Side-chain replacements in a minibinder against lipid A 3-O-deacylase

A binder at this site has to satisfy two kinds of surface at once. The target, a lipid A 3-O-deacylase from Parvularculaceae, presents strands rich in aromatic and aliphatic side chains beside loops that mix acidic, basic and neutral polar groups. The starting design is a 64-residue minibinder that lays two helices across both. Nothing here rests on measurement; all structures and outcomes are predicted.

Target sequence: MKKLTLSLAGAAAAIALGGTASAGELRLGMAMHDFEVNMDDRRESGVNFQPQYVWNSPDFLRILASPRPYVIASINSDQETNFVGGGVLWKKNFWDTAYFWEIDTGIVYQDGRTDLPPPDQPVERQRVLDTEITFGSETQFHFVSGLGMAVTEEWDVQLFFEHLSHGQIFGDSDKNEGVENIGIKFGYKFD

Starting binder sequence: DIVIAAVFFFFLYSQIADFESFRRRHGDGDDDDGRRRIERREQKLYIFLGLEVILFLLFLASNR

The two are predicted to dock like this:
């Protein structure tokens, strides 16, 4: 396990304190890590367990279309890549139905590999290219697109696609491979 | 809606940029297995970009 363990403990504490301090939404998600069309192409394995807490939108964010702040942690079952961070999200129902689209945007710190081994280690370099994602930066943008539905007034469920990328902002353009995760998450609204 | 569209467009851009980085890094071998991996990852990119564009268009239609 990389150095993210203390950060995960801090993120869990922040999520718990945020939940007890204000009305919002607690979410628990489970995602296939490093989703690929052909499963043999996956470089990293496991399932990500993802607690997420979402606040109601504060009034000063009305100019940004009232996004809801969130914090999230992701813990990989095979200890491949974990991350923790936060951002804002927009959740919009389609017309007057219970179905909604959500888009999340934020910044996370991840504990995966950031660089390839040097060129004078060609065997190890090839092993890393085959079996690890090289993110190019510990800091990544966090993006989610979710399609879901309200099951009750308090519960919802969504299928989501999650992408981490340094966006060519936190690192070099040739060192960012990113990760794509697909999963399901359940949310419970506190009132 | 301009803010949501800007975030969505940057989300799409990041996926495209990451695929290009993957292709540059994994295309140097230029063997059949490497080329097919790149093609499969490109297919994944187009499928997800297409689905995300459809969802964005539905969002716009829902906001009329």
């Amino acid at each position: 396990m990389k150095k993210l363990t203390l950060s995960l403990a801090g993120a869990a504490a922040a999520i718990a304190l945020g939940g007890t301090a204000s009305a919002g939404e607690l979410r628990l998600g489970m995602a296939m890590h490093d989703f690929e069309v052909n499963m043999d192409d996956r470089r990293e394995s496991g399932v990500n367990f993802q607690p997420q807490y979402v606040w109601n939108s504060p009034d000063f964010l009305r100019i940004l279309a009232s996004p809801r702040p969130y914090v999230i942690a992701s813990i990989n079952s095979d200890q491949e890549t974990n991350f923790v961070g936060g951002g804002v999200l927009w959740k919009k129902n389609f017309w007057d139905t219970a179905y909604f689209w959500e888009i999340d945007t934020g910044i996370v710190y991840q504990d995966g590999r950031t660089d390839l081994p040097p060129p004078d280690q060609p065997v190890e370099r090839q092993r890393v290219l085959d079996t690890e994602i090289t993110f190019g930066s510990e800091t990544q943008f966090h993006f989610v697109s979710g399609l879901g539905m309200a099951v009750t007034e308090e519960w919802d469920v969504q299928l989501f696609f999650e992408h981490l990328s340094h966006g060519q902002i936190f690192g070099d353009s040739d060192k960012n491979e990113g990760v794509e995760n697909i999963g399901i998450k359940f949310g419970y609204k506190f009132d | 809606d301009i803010v949501i569209a800007a975030v969505f467009f940057f989300f799409l851009y990041s996926q495209i940029a990451d695929f290009e980085s993957f292709r540059r890094r994994h295309g140097d071998g230029d063997d059949d297995d490497g080329r097919r991996r790149i093609e499969r990852r490109e297919q994944k990119l187009y499928i997800f970009l297409g689905l995300e564009v459809i969802l964005f268009l539905l969002f716009l239609a829902s906001n009329r």

In the starting model, binder V3, V7, F8, F10 and F11 on the first helix cover a patch that includes target W90, W101, I103, F141 and F143. Further along, binder D18, S21, R24 and R25 meet the target loop running from S173 to E177. The second helix brings binder R40, R41 and K44 to acidic target residues, then returns along the nonpolar surface to target F94 and W95. Each design below is made from the running best, initially this starting design, and compared with it. All replacements are in the binder.

Design 1. If we introduce R40N, predicted binding stays about the same. Binder R40, on the second helix, rests against target N38 and forms a salt bridge with target D41. The shorter, neutral asparagine hydrogen-bonds to that aspartate, while binder R36 takes over the salt bridge, which may explain why the lost charge is tolerated. The replacement is not carried forward.

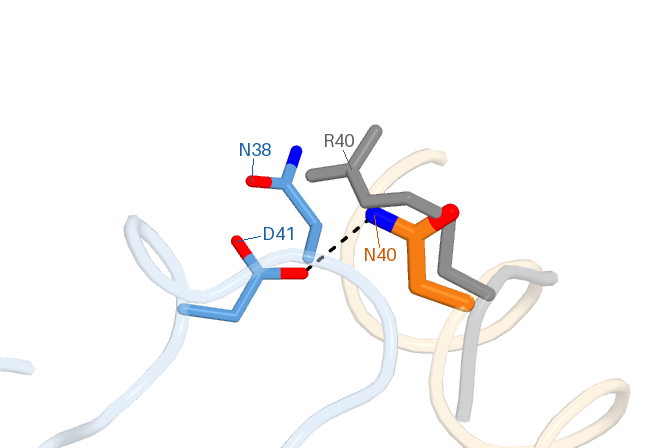
R40N beside target N38 and D41, with the old side chain in gray, the new one in orange and target residues in blue. Here and below, any dashes link polar atoms that lie close in one sampled model; a bond that most other predictions lack is treated as absent in the text.

Design 2. Given F11W, binding is expected to diminish. Binder F11, on the first helix, sits among target F143, V144, S145, F161 and H163. Tryptophan keeps these neighbors and also reaches target I103, but binder F8 and F56 both lose contact with target W101. The larger ring may gain its reach at the expense of the surrounding fit. The running best keeps F11.

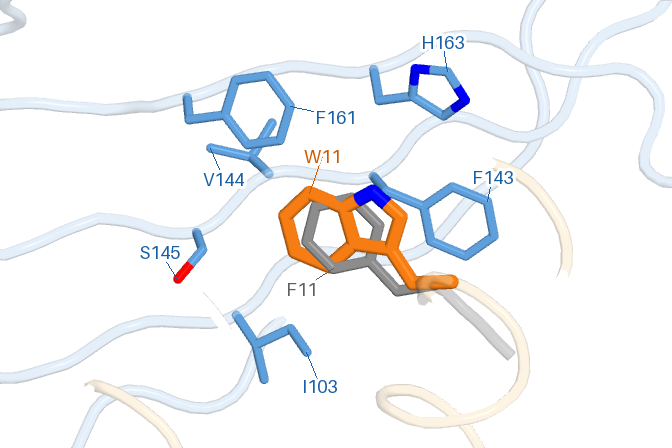
F11W among target I103, F143, V144, S145, F161 and H163.

Design 3. The R40Q/S62I variant's predicted affinity for the target decreases. Glutamine only grazes target N38 and D41, and binder R36 again takes up the salt bridge. At the end of the second helix, isoleucine lies against target F94 and W95 as serine does, so its extra nonpolar bulk finds no new packing partner. The loss cannot be assigned to either replacement alone, and neither is kept.

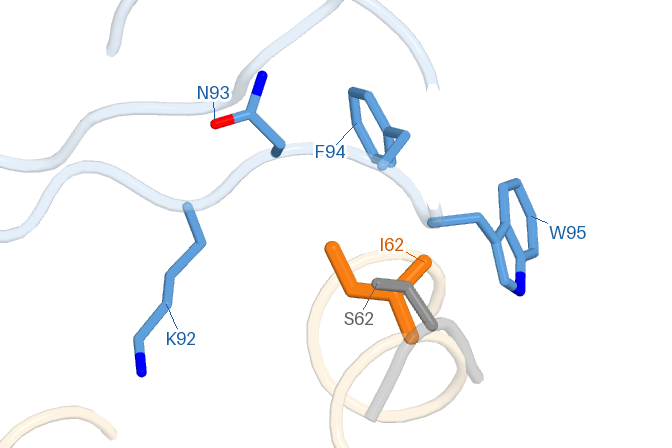
S62I beside target K92, N93, F94 and W95.

Design 4. The R25A/E52M variant is modelled as neither a stronger nor a weaker binder. Binder R25 touches target L116, T134 and K175, hydrogen-bonds to the backbone of target D174 and pairs with target E177; alanine gives up nearly all of this. On the second helix, methionine settles against target S145, which binder E52 only brushes. Either the arginine contributes less than its contacts suggest, or the methionine offsets its removal. The running best is unchanged.

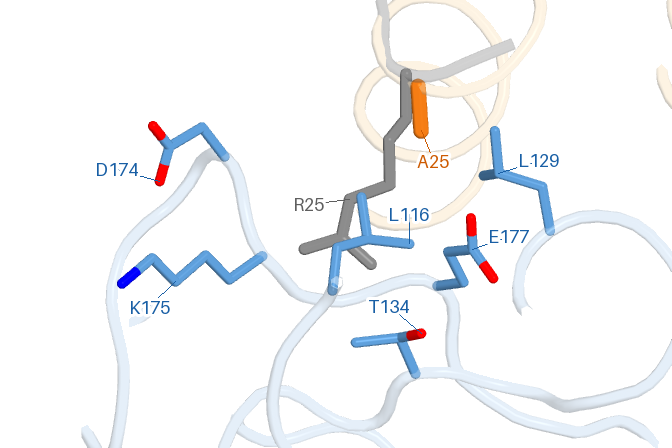
R25A with target L116, L129, T134, D174, K175 and E177.

Design 5. Applied to the running best, S14K/S21R is predicted to disfavor binding. Both replacements put long cationic side chains on the first helix. Lysine reaches target F143, S165 and G167 from a position where serine makes little contact. Binder S21 hydrogen-bonds to the backbone of target S173, D174 and N176, whereas arginine retains only the bond to S173. A small hydroxyl probably suits this loop better, although a charge beside target F143 could also be costly. Both serines stay.

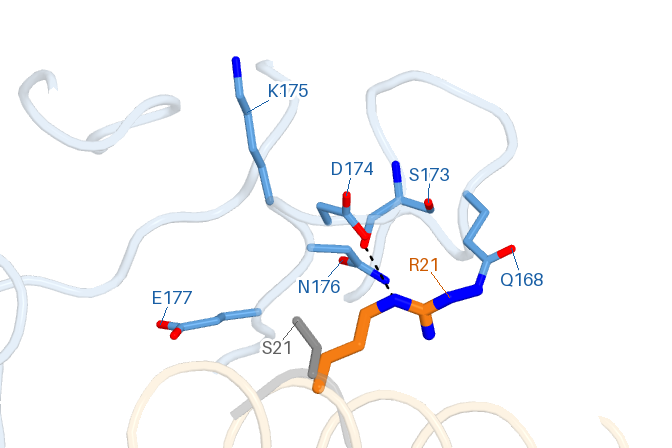
S21R with target Q168 and the target loop from S173 to E177.

Design 6. With R24K/R25L, computed binding stays roughly where it is. Lysine loses the hydrogen bond that binder R24 makes to the backbone of target S173. Leucine gives up the polar bonds of binder R25 but still lies against target L116, D174 and E177. As in design 4, the arginine at position 25 appears replaceable, with nonpolar contact perhaps compensating here. The pair is not adopted.

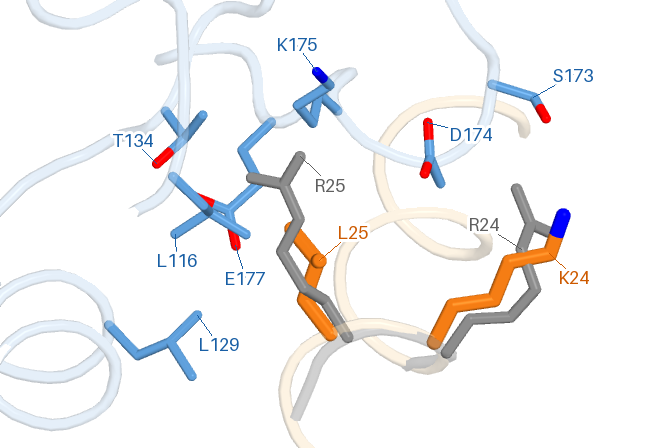
R24K/R25L with target L116, L129, T134, S173, D174, K175 and E177.

Design 7. If we introduce R41K/F48M, the prediction is tighter binding. On the second helix, binder R41 forms salt bridges with target E36 and E180 while lying near the like charge of target R43. Lysine keeps the E36 bridge and remains near R43. Binder F48 touches target F35, F161 and I182, of which methionine retains only F161. These contact losses do not explain the gain, and neither replacement is tested alone. Both are carried forward in the new running best.

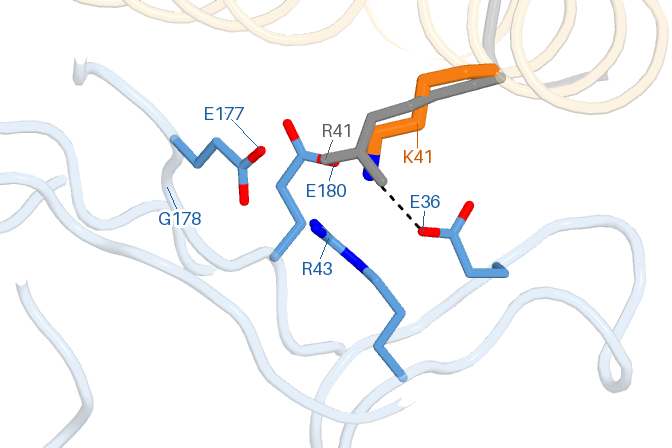
R41K with target E36, R43, E177, G178 and E180.

Design 8. Given D18S/D28E, the expectation is improved binding. Binder D18, on the first helix, hydrogen-bonds to target H163, S165 and N176, whereas serine bonds only to the N176 backbone. At the end of that helix, binder D28 has no lasting partner, but the longer glutamate forms a salt bridge with target R125. The gain could come from this ion pair or from removing a carboxylate that is costly to desolvate and, in the starting model, lies near target E180. This variant becomes the running best.

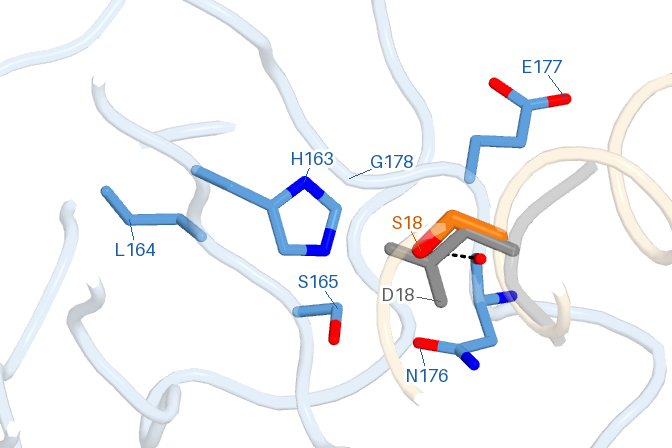
D18S with target H163, L164, S165, N176, E177 and G178.

Design 9. The E52P/A61G variant is predicted to be a much weaker binder. In the running best, binder E52 leans on target F161; proline loses that contact and only skims target S145. Binder position 61 hardly meets target W95 as either alanine or glycine. The likelier cause lies within the second helix, since proline lacks the amide hydrogen needed for helical hydrogen bonding and glycine makes the backbone more flexible. Neither replacement is retained.

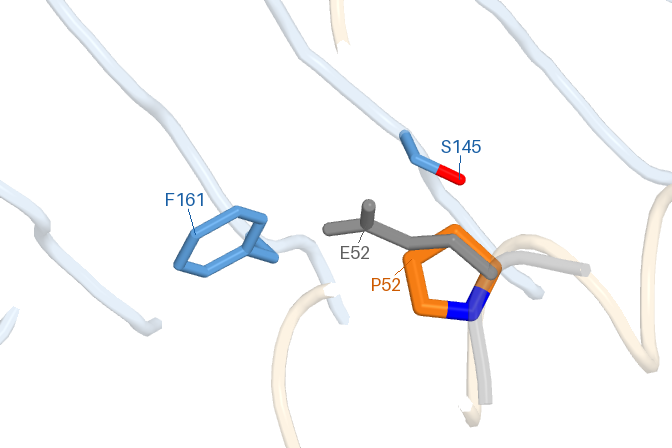
E52P beside target S145 and F161.

Design 10. The S18R/F22D variant, built from the running best, is modelled as the weaker binder. In place of serine's backbone hydrogen bond, arginine forms salt bridges with target D34 and E180 and bonds to the backbone of target E177 and G178, but it also approaches target R43. Aspartate trades the packing of binder F22 against target R43 for a salt bridge, while coming close to target E177. Each new charge thus meets a like charge, and repulsion and desolvation may outweigh the added pairs. The running best keeps S18 and F22.

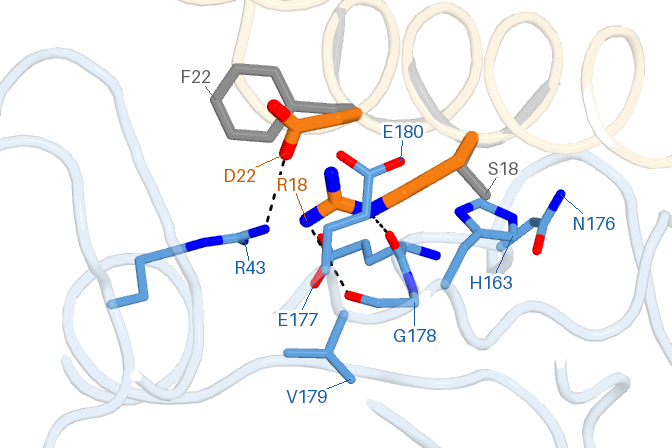
S18R/F22D with target R43, H163 and N176 through E180.

Design 11. Applied to the running best, G29S is about neutral for predicted binding. The position lies in the loop joining the binder's helices, where neither residue holds a stable contact with the target. The salt bridge between binder E28 and target R125 disappears without evident cost, suggesting that it is not essential. The glycine stays.

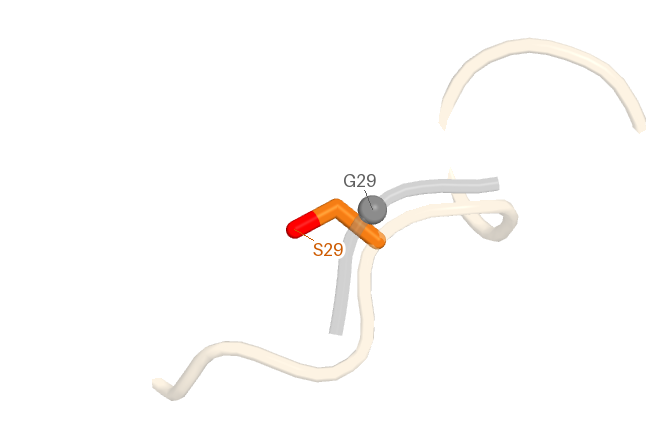
G29S, with no target residue close enough to be drawn.

Design 12. With S21F/S62Y, predicted binding goes down sharply. Phenylalanine rests on target D174 and N176 but lacks the hydrogen bonds that binder S21 makes to the loop backbone. Tyrosine meets target F94 and W95, the same partners as binder S62. The result agrees with designs 3 and 5 in suggesting that these positions prefer small side chains, though each of those also carries a second replacement. The pair is discarded.

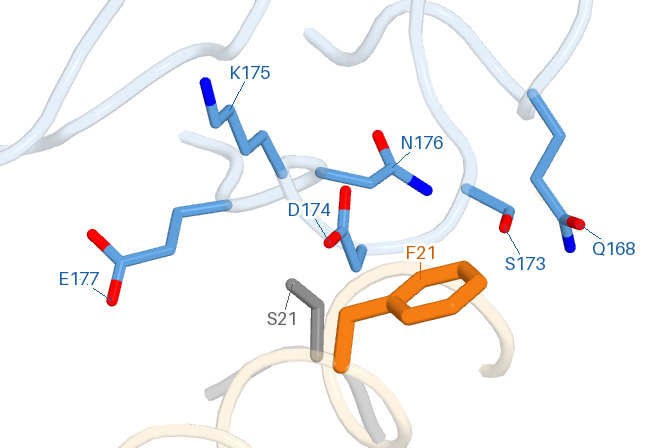
S21F with target Q168, S173, D174, K175, N176 and E177.

Design 13. If we introduce F10W/S62L, modelled binding becomes far looser. Binder F10, on the first helix, lies against target F141, F143 and I169, and tryptophan adds target G167. Leucine keeps contact with target W95 and gains a backbone hydrogen bond to it, but loses target F94. These modest shifts do not account for so large a drop, although excess bulk at either position is a plausible cause. The running best stands.

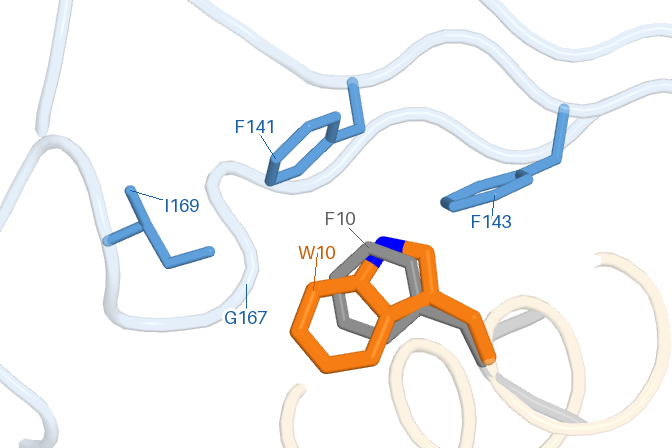
F10W with target F141, F143, G167 and I169.

Design 14. Given H26F/F59W, binding is expected to weaken. Binder H26, late in the first helix, touches target R43 and L129 and hydrogen-bonds to target R43 and E177. Phenylalanine preserves the packing but has no ring nitrogens to make those bonds. On the second helix, tryptophan keeps the contacts of binder F59 with target K92 and W101 and adds target F94. Lost polar bonds or the larger ring could be responsible, and neither replacement is carried forward.

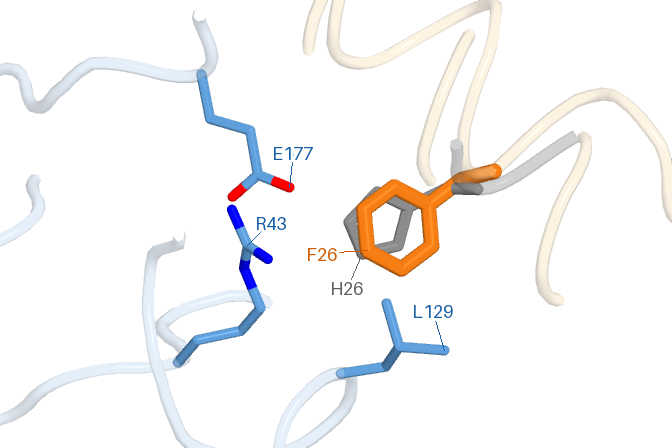
H26F with target R43, L129 and E177.

Design 15. The R25L variant's computed affinity for the target increases. In the running best, binder R25 no longer pairs with target E177; it touches target L116 and sits near the positive charge of target R125. Leucine removes that likely repulsion and fits against target L116, L129 and E177. The neutral outcomes of designs 4 and 6 may reflect their accompanying replacements, or the fact that the arginine there still has a salt bridge to lose. The replacement is kept.

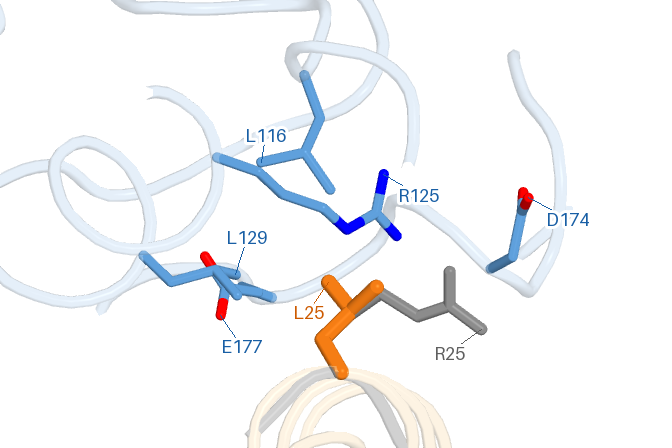
R25L with target L116, R125, L129, D174 and E177.

The overall best is design 15, which carries D18S/R25L/D28E/R41K/F48M. It is predicted to bind far better than the starting design, and its interface is modelled with confidence.

Final binder sequence: DIVIAAVFFFFLYSQIASFESFRRLHGEGDDDDGRRRIERKEQKLYIMLGLEVILFLLFLASNR

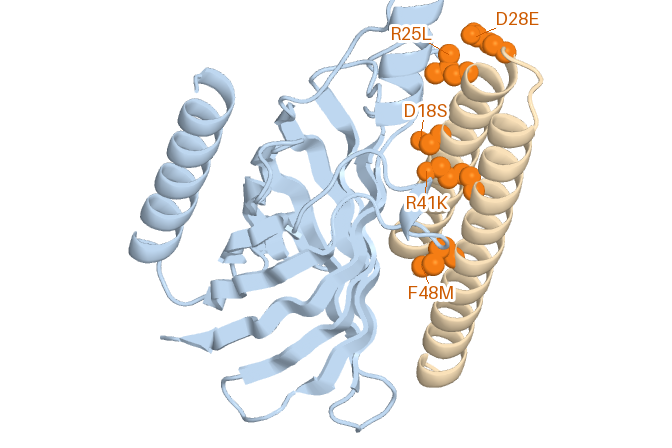
The whole final complex, with the target in pale blue, the binder in pale orange and side chains that differ from the start as orange spheres.

Over the target's nonpolar surface, the predictions favor hydrophobic coverage without added bulk. Binder V3, I4, V7, F8, F10 and F11 carry this interface on the first helix, and M48, L55, F56, L58 and F59 on the second. Phenylalanine is preferred to tryptophan at binder position 11, and possibly at 10 and 59, where the evidence comes from paired replacements.

At the target's loops, the predictions favor small polar side chains at binder positions 14, 18 and 21, leucine at 25 beside target L116 and L129, and a hydrogen-bonding histidine at 26. Binder K41 and K44 complement the acidic patch of target E36 and E180, and binder E28 can pair with target R125. Of the retained replacements, only R25L is shown to help on its own. The predictions argue against helix-breaking residues in the second helix, large side chains at binder positions 21 and 62, and new charges that land beside like charges, even when they add contacts.